The target was a bacterial phosphohistidine phosphatase.

Target sequence: MKTLILVRHAKSSWEKPEMTDFDRPLNERGLRDAPYMAKLLKDKGIFPDLIISSPAIRALTTARIFAKELKYSLRSIRTNEIIYTTGPKEILNMLSQIDDSKNCAMIFGHNPDLTALANYLSDEDVDNLPTAAVLCIDFYNDSWSAISDDTGKIRFYEYPKKYLKKN

Starting minibinder sequence: MSLADRILKKLFELSKNFKYKIGDPDELAKELLETIEAAKKVVGEPKKAQEILEMAFVVANYSGREELFNAVLEFKKLVM

Predicted complex (target, then binder):
Amino acid sequence: MKTLILVRHAKSSWEKPEMTDFDRPLNERGLRDAPYMAKLLKDKGIFPDLIISSPAIRALTTARIFAKELKYSLRSIRTNEIIYTTGPKEILNMLSQIDDSKNCAMIFGHNPDLTALANYLSDEDVDNLPTAAVLCIDFYNDSWSAISDDTGKIRFYEYPKKYLKKN
Amino acid sequence: MSLADRILKKLFELSKNFKYKIGDPDELAKELLETIEAAKKVVGEPKKAQEILEMAFVVANYSGREELFNAVLEFKKLVM
Repeated sequence: MKTLILVRHAKSSWEKPEMTDFDRPLNERGLRDAPYMAKLLKDKGIFPDLIISSPAIRALTTARIFAKELKYSLRSIRTNEIIYTTGPKEILNMLSQIDDSKNCAMIFGHNPDLTALANYLSDEDVDNLPTAAVLCIDFYNDSWSAISDDTGKIRFYEYPKKYLKKN
Repeated sequence: MSLADRILKKLFELSKNFKYKIGDPDELAKELLETIEAAKKVVGEPKKAQEILEMAFVVANYSGREELFNAVLEFKKLVM
């Protein structure tokens, strides 16, 4: 069985004149929500054996906060520019190439690509992944190369608004 | 220029230097840690302290150094 966990980066600050989109940091809400959602995964007994993140600062910061809570080595986090610069088909190809020794992969990325990928892979419709949302999809396959259209079953879907008030 | 504004200016300079690999990374790391220590003096200005914290995370992430990321996490406890 292969498990894929999709995480949309936590809420970010406005782009400032001296910073590019790539550089945008998590804002106060994002810095509250990311550790909360990471703890929720820990309480569910979710421990990834692979973390891949968009290199954009907001996604990588979210990934590092999750990794700290989930006892995953920060140095072991992989970045892949494809998650930031391309679309859901290229992300799917990346997933299909994951070594089959990995059974639980957590991917930190952006909309609309993560929502589109979720709808392609799962047997349920996902309207939207809000910031810091966590979607867990199980595949009853022995290989990442076998993940495809409608082969995944959603185990859970969590997001901060279910638990925390907006600012 | 206030202490908080000088700290923000320094953090922006550090983010560029780490991002573009300008200068000695060990010296840049020391400068970030000193800047975080100075930032403790402005936690009484919540809006400025929050901006400093957000920028400190940018610097720590570009550094790729776990010890700097951990230092920023400790500073976060004073701000949030």

Every structure and outcome described here came from computation, and none from measurement.

## Design 1: position 19

Tyrosine in place of Lys19, in the binder's first helix, was predicted to be strongly deleterious. The lysine had formed a salt bridge with target Asp23, whereas tyrosine found no lasting partner. Binder Tyr62 also stopped packing against Asp23. A neutral ring was probably a poor substitute for a positive charge beside this acidic residue.

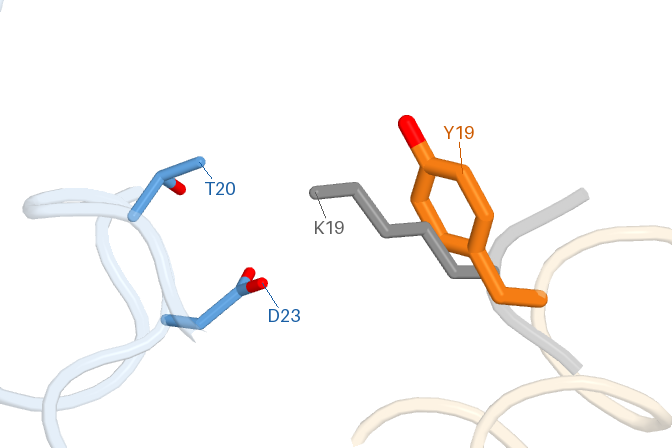
Tyrosine (orange) in place of binder Lys19 (gray), with target Thr20 and Asp23 in blue. The close-ups each come from a single predicted structure, whose polar contacts are dashed; the description keeps to bonds found in a majority of the models.

## Design 2: position 12

Lysine in place of Phe12, also in the first helix, was predicted to impair binding. The phenyl ring had rested against Glu18 in a target loop, which the lysine only grazed. Opposite charges can look like a natural match, but here the packing was given up with no salt bridge in return.

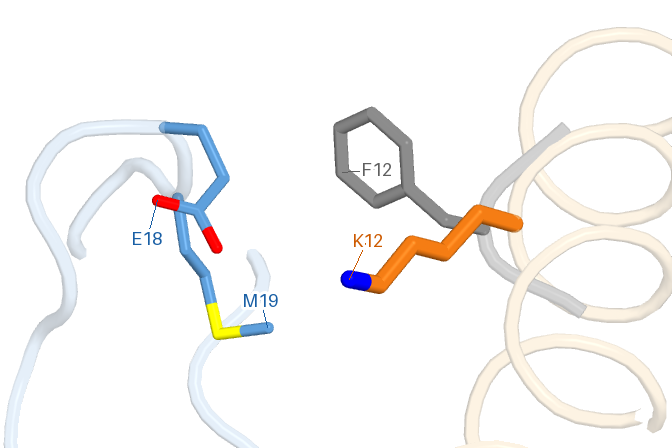
Lysine in place of binder Phe12, with target Glu18 and Met19.

## Design 3: positions 19 and 66

Leucine in place of Lys19, together with arginine in place of Glu66, was predicted to impair binding severely. The original residues had paired with target Asp23 and packed against target Leu74, respectively. This variant could not be placed reliably on the target, so its contacts offered no explanation, and neither change could be blamed alone.

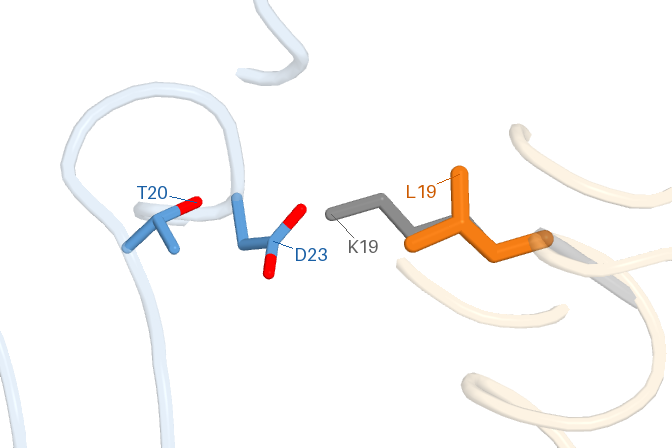
Leucine in place of binder Lys19, overlaid on the earlier design's pose, with target Thr20 and Asp23.

## Design 4: position 76

In the binder's fourth helix, arginine in place of Lys76 was predicted to be deleterious. Lysine had lain against target Leu31, while arginine instead made a hydrogen bond to that residue's backbone. The new bond apparently did not make up for the lost packing.

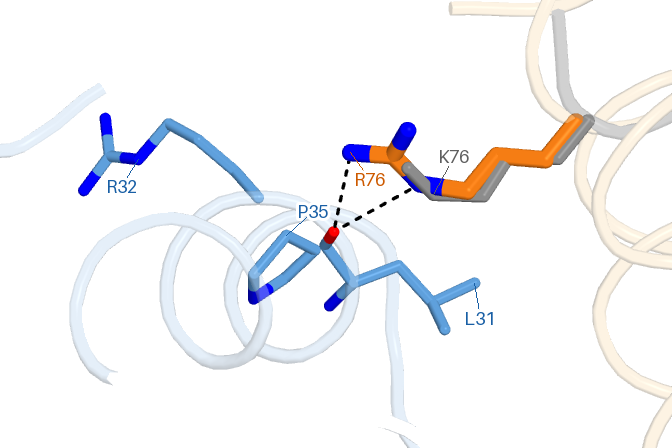
Arginine in place of binder Lys76, with target Leu31, Arg32 and Pro35.

## Design 5: position 70

Aspartate in place of Asn70, in the fourth helix, was predicted to improve binding. A hydrogen bond to target Lys68 became a salt bridge. Aspartate has nearly the same size and shape as asparagine, so it probably added charge attraction while preserving the fit. This variant replaced the starting sequence as the working design.

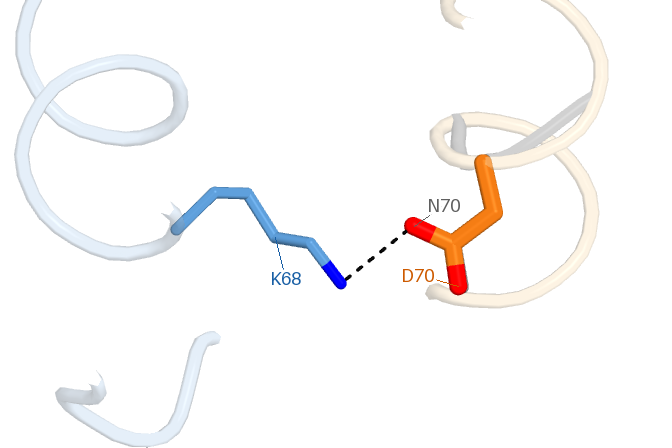
Aspartate in place of binder Asn70, with target Lys68.

## Design 6: position 80

At the binder's C-terminus, glutamine in place of Met80 was predicted to be deleterious. Methionine had nestled against Glu28, Leu31 and Arg32 on a target helix, but glutamine merely brushed the first two. The side chains are similar in length, which suggested that methionine's nonpolar character mattered.

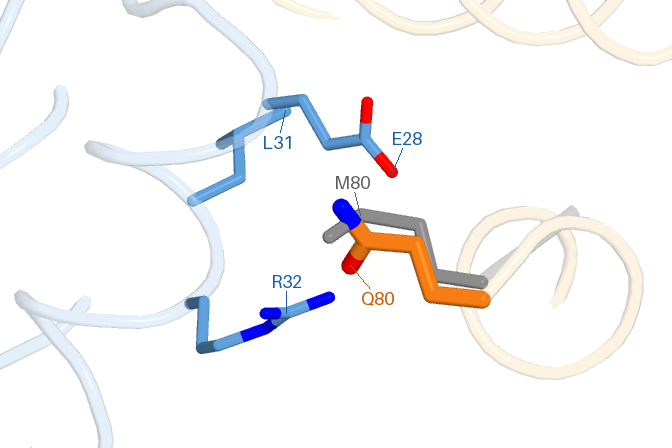
Glutamine in place of binder Met80, with target Glu28, Leu31 and Arg32.

## Design 7: position 12

Lysine in place of Phe12, now tried with Asp70 present, was again predicted to impair binding. This time the lysine did form a salt bridge with target Glu18, and binder Glu51 gained another with target Lys16. Those gains did not explain the result, although both attempts were consistent with the ring's packing being worth more than a charge here.

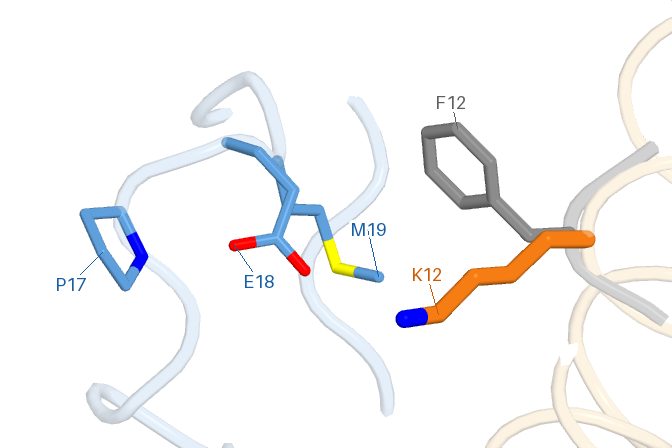
Lysine in place of binder Phe12, with target Pro17, Glu18 and Met19.

## Design 8: position 76

Glutamate in place of Lys76 was predicted to be highly deleterious. In the working design, lysine both packed against target Leu31 and hydrogen-bonded to its backbone, whereas glutamate hardly reached it. Glutamate is shorter and cannot donate a hydrogen bond to a backbone carbonyl. Taken with the arginine result, this suggested that lysine was useful because it could play both roles.

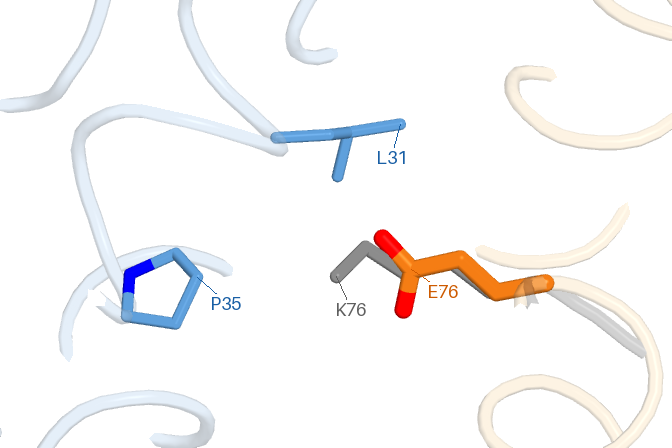
Glutamate in place of binder Lys76, with target Leu31 and Pro35.

## Design 9: position 73

With phenylalanine in place of Leu73, in the fourth helix, binding was predicted to be greatly impaired. Either side chain packed against target Lys68, but the binder's neighbouring residues suffered. Glu66 lost a salt bridge to that lysine, Phe69 no longer touched it, and Lys76 lost its hydrogen bond to target Leu31. The bulkier ring may have shifted how the whole helix sat.

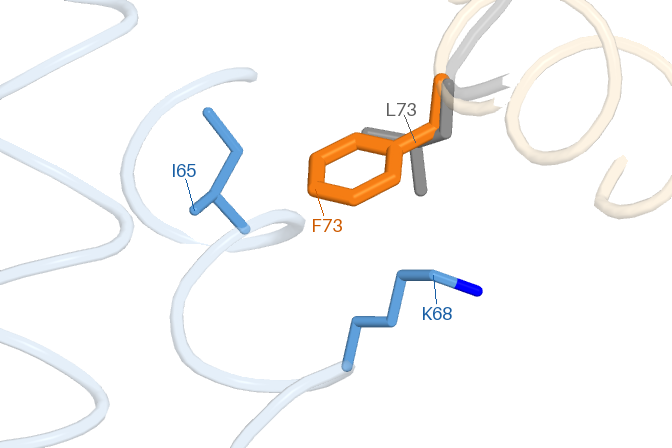
Phenylalanine in place of binder Leu73, with target Ile65 and Lys68.

## Design 10: position 66

Tyrosine in place of Glu66, earlier in the same helix, was predicted to be strongly deleterious. Tyrosine kept the contact with target Leu74 and also reached target Arg75, but it gave up the salt bridge to target Lys68. As at position 70, a negative charge near that lysine seemed valuable, and extra packing did not replace it.

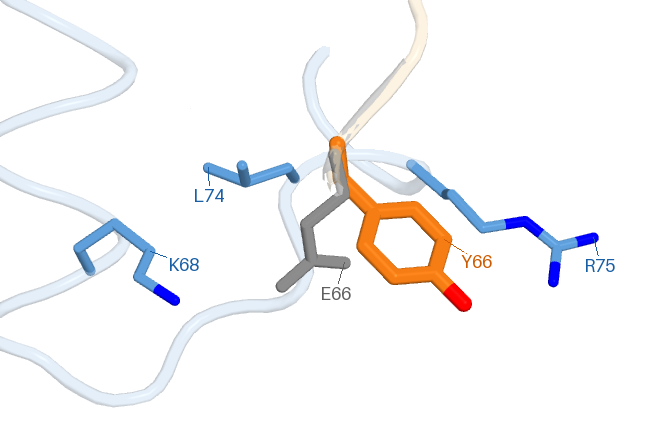
Tyrosine in place of binder Glu66, with target Lys68, Leu74 and Arg75.

## Design 11: position 57

In the binder's third helix, leucine in place of Phe57 was predicted to impair binding. Phenylalanine had spanned target Leu31 and Thr61, while leucine reached only Leu31. Binder Leu73 also lost contact with target Lys68. Although still hydrophobic, leucine was probably too small to bridge the two target helices.

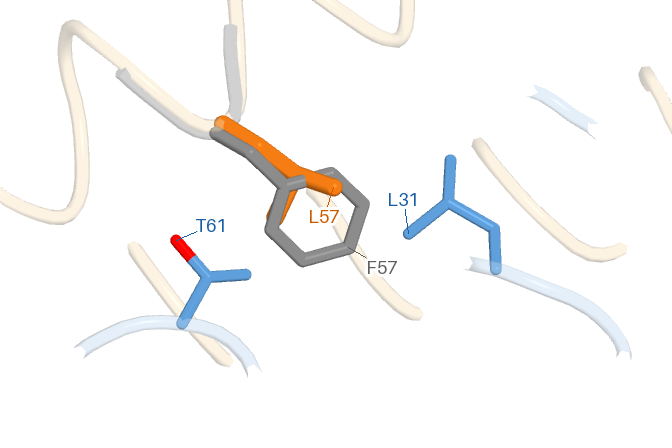
Leucine in place of binder Phe57, with target Leu31 and Thr61.

## Design 12: positions 53 and 70

Arginine in place of Leu53, combined with glutamate in place of Asp70, was predicted to be highly deleterious. Position 53, in the third helix, traded packing against target Leu31 for a salt bridge with target Glu28. Glu70 kept the bridge to target Lys68 and packed against it, but binder Glu66 lost its own bridge there. Binder Met80 also came away from target Glu28 and Arg32. Either longer side chain could have unsettled its neighbours, and their effects could not be separated.

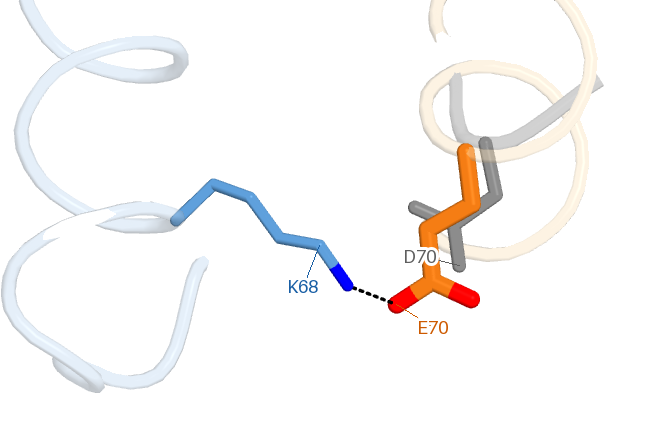
Glutamate in place of binder Asp70, with target Lys68.

## Design 13: positions 51 and 54

Two changes in the third helix, lysine in place of Glu51 and valine in place of Glu54, were predicted to impair binding severely. Glu51 had only skimmed target Lys16, whereas Glu54 had lain against target Pro25 and Asn27 and hydrogen-bonded to the backbone of Glu28. No dependable model of the new complex emerged. Repulsion from Lys16 and loss of the backbone bond were both plausible causes, but neither was established.

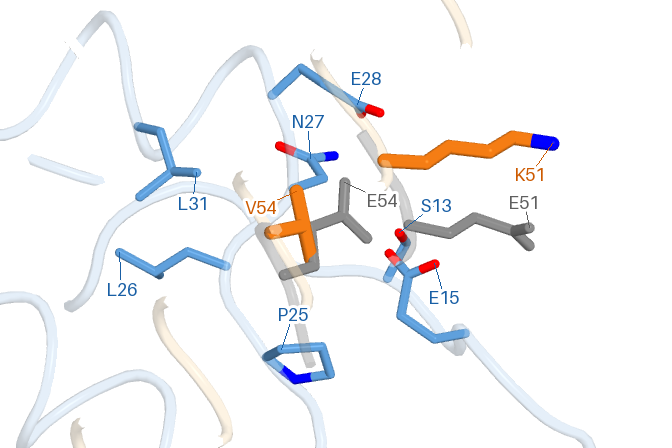
Valine in place of binder Glu54 and lysine in place of Glu51, with target residues including Pro25, Asn27 and Glu28.

## Design 14: positions 61 and 65

Glycine in place of Asn61, along with methionine in place of Arg65, was predicted to be beneficial. In the third helix, asparagine had packed against and hydrogen-bonded to target Thr61 and Arg64, and glycine retained only the backbone hydrogen bond to Arg64. Binder position 65, in a loop, had no persistent target contact before or after. The contacts did not explain the gain, and neither change could take sole credit. Both were carried into the working design.

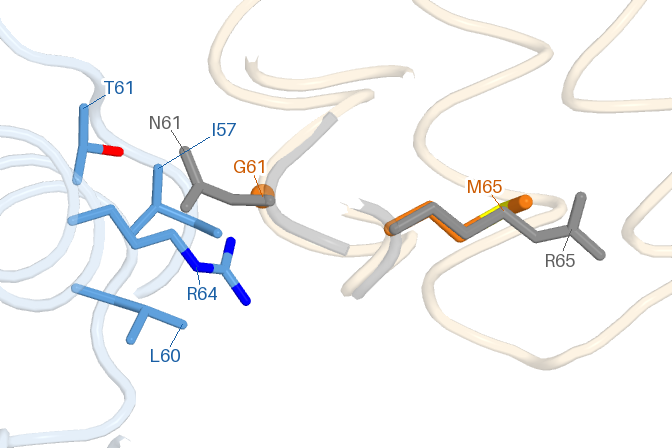
Glycine in place of binder Asn61 and methionine in place of Arg65, with target Ile57, Leu60, Thr61 and Arg64.

## Design 15: position 80

Glutamine in place of Met80, repeated on the new working design, was once more predicted to impair binding. Methionine's contacts with target Glu28, Leu31 and Arg32 disappeared, and glutamine held on to nothing in their place. Seeing this in two backgrounds strengthened the case for a nonpolar side chain at the terminus.

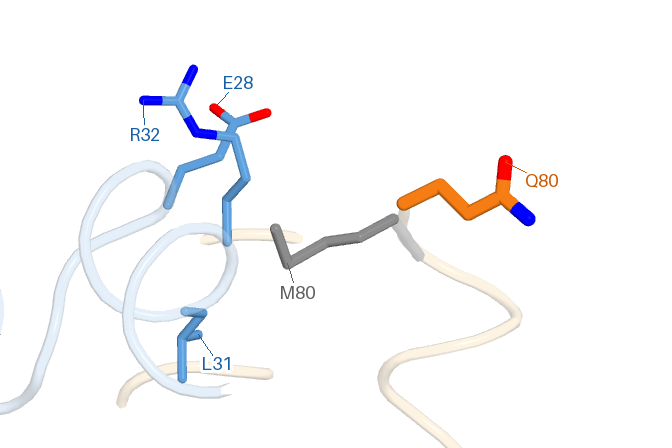
Glutamine in place of binder Met80, with target Glu28, Leu31 and Arg32.

## Design 16: position 61

Threonine in place of Gly61 was predicted to improve binding. Where glycine had offered just a backbone hydrogen bond to target Arg64, threonine packed against target Ile57 and Leu60 and hydrogen-bonded to the target's own Thr61. Binder Val58 also gained contact with Ile57. With both a methyl and a hydroxyl group, threonine probably suited this partly nonpolar, partly polar patch. The change joined the working design.

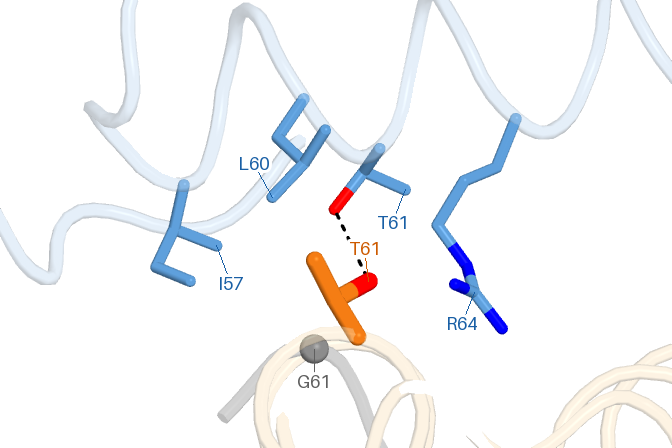
Threonine in place of binder Gly61, with target Ile57, Leu60, Thr61 and Arg64.

## Design 17: position 58

Glutamine in place of Val58, in the third helix, was predicted to be neutral. Valine had touched target Pro25 and Ile57. Glutamine kept Ile57 but exchanged Pro25 for target Asp23, packing against it and hydrogen-bonding to its backbone, while binder Met55 lost contact with target Met19. Gains and losses appeared to cancel, and valine stayed.

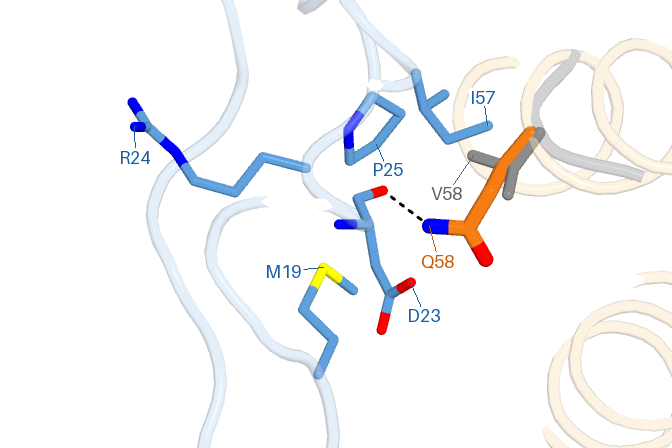
Glutamine in place of binder Val58, with target Met19, Asp23, Pro25 and Ile57.

## Design 18: position 50

Leucine in place of Gln50, also in the third helix, left predicted binding essentially unchanged. Both side chains rested against target Glu28, although binder Glu54 lost its hydrogen bond to that residue's backbone. Position 50 seemed to tolerate either a polar or a nonpolar side chain, and the working design kept glutamine.

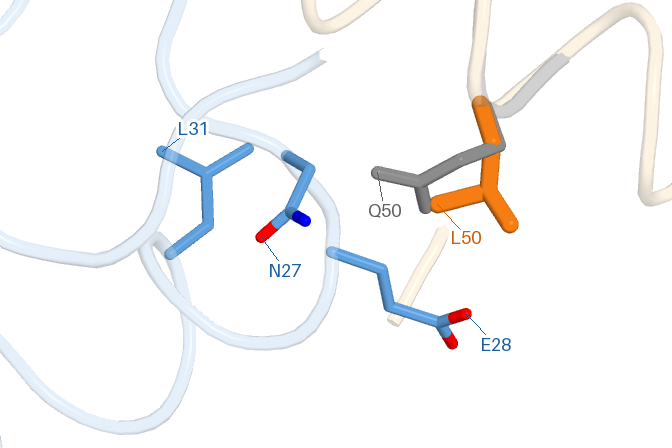
Leucine in place of binder Gln50, with target Asn27, Glu28 and Leu31.

## The resulting binder

The best overall was design 16, which was predicted to bind far better than the starting minibinder. It carried threonine in place of Asn61, methionine in place of Arg65 and aspartate in place of Asn70, and its interface was modelled with confidence.

Final sequence: MSLADRILKKLFELSKNFKYKIGDPDELAKELLETIEAAKKVVGEPKKAQEILEMAFVVATYSGMEELFDAVLEFKKLVM

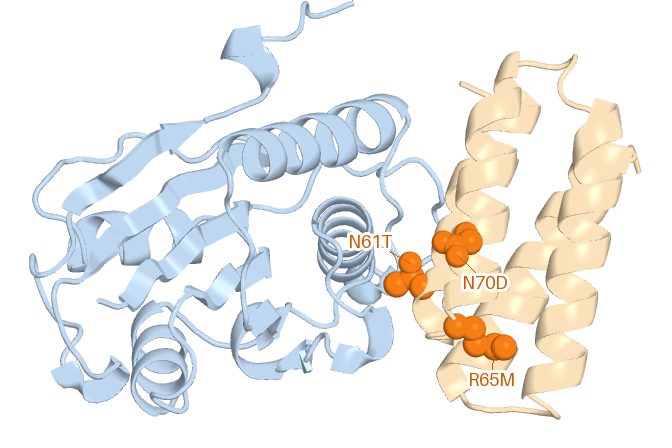
The whole final complex, with the target in pale blue, the binder in pale orange and the side chains that differ from the start as orange spheres.

The predictions favored a binder that met target Lys68 with acidic side chains, Glu66 and Asp70, and target Asp23 with a basic one, Lys19. Around target Leu31, they favored a large aromatic ring at binder position 57, nonpolar methionine at 80 and lysine at 76. Binder Leu53 shared that patch but was never changed alone. Threonine was preferred at position 61, against target Ile57, Leu60 and Thr61, as were phenylalanine at 12 and leucine at 73. Binder Glu54, Tyr62 and Phe69 also made broad contacts, though their individual contributions went untested, and positions 50 and 58 each tolerated the one alternative tried.

The predictions argued against removing the charges at binder positions 19 and 66, substituting arginine or glutamate at 76, adding bulk at 73, shrinking the side chain at 57, or making 12 or 80 polar. A new salt bridge or hydrogen bond was most promising when it preserved or extended the packing around it.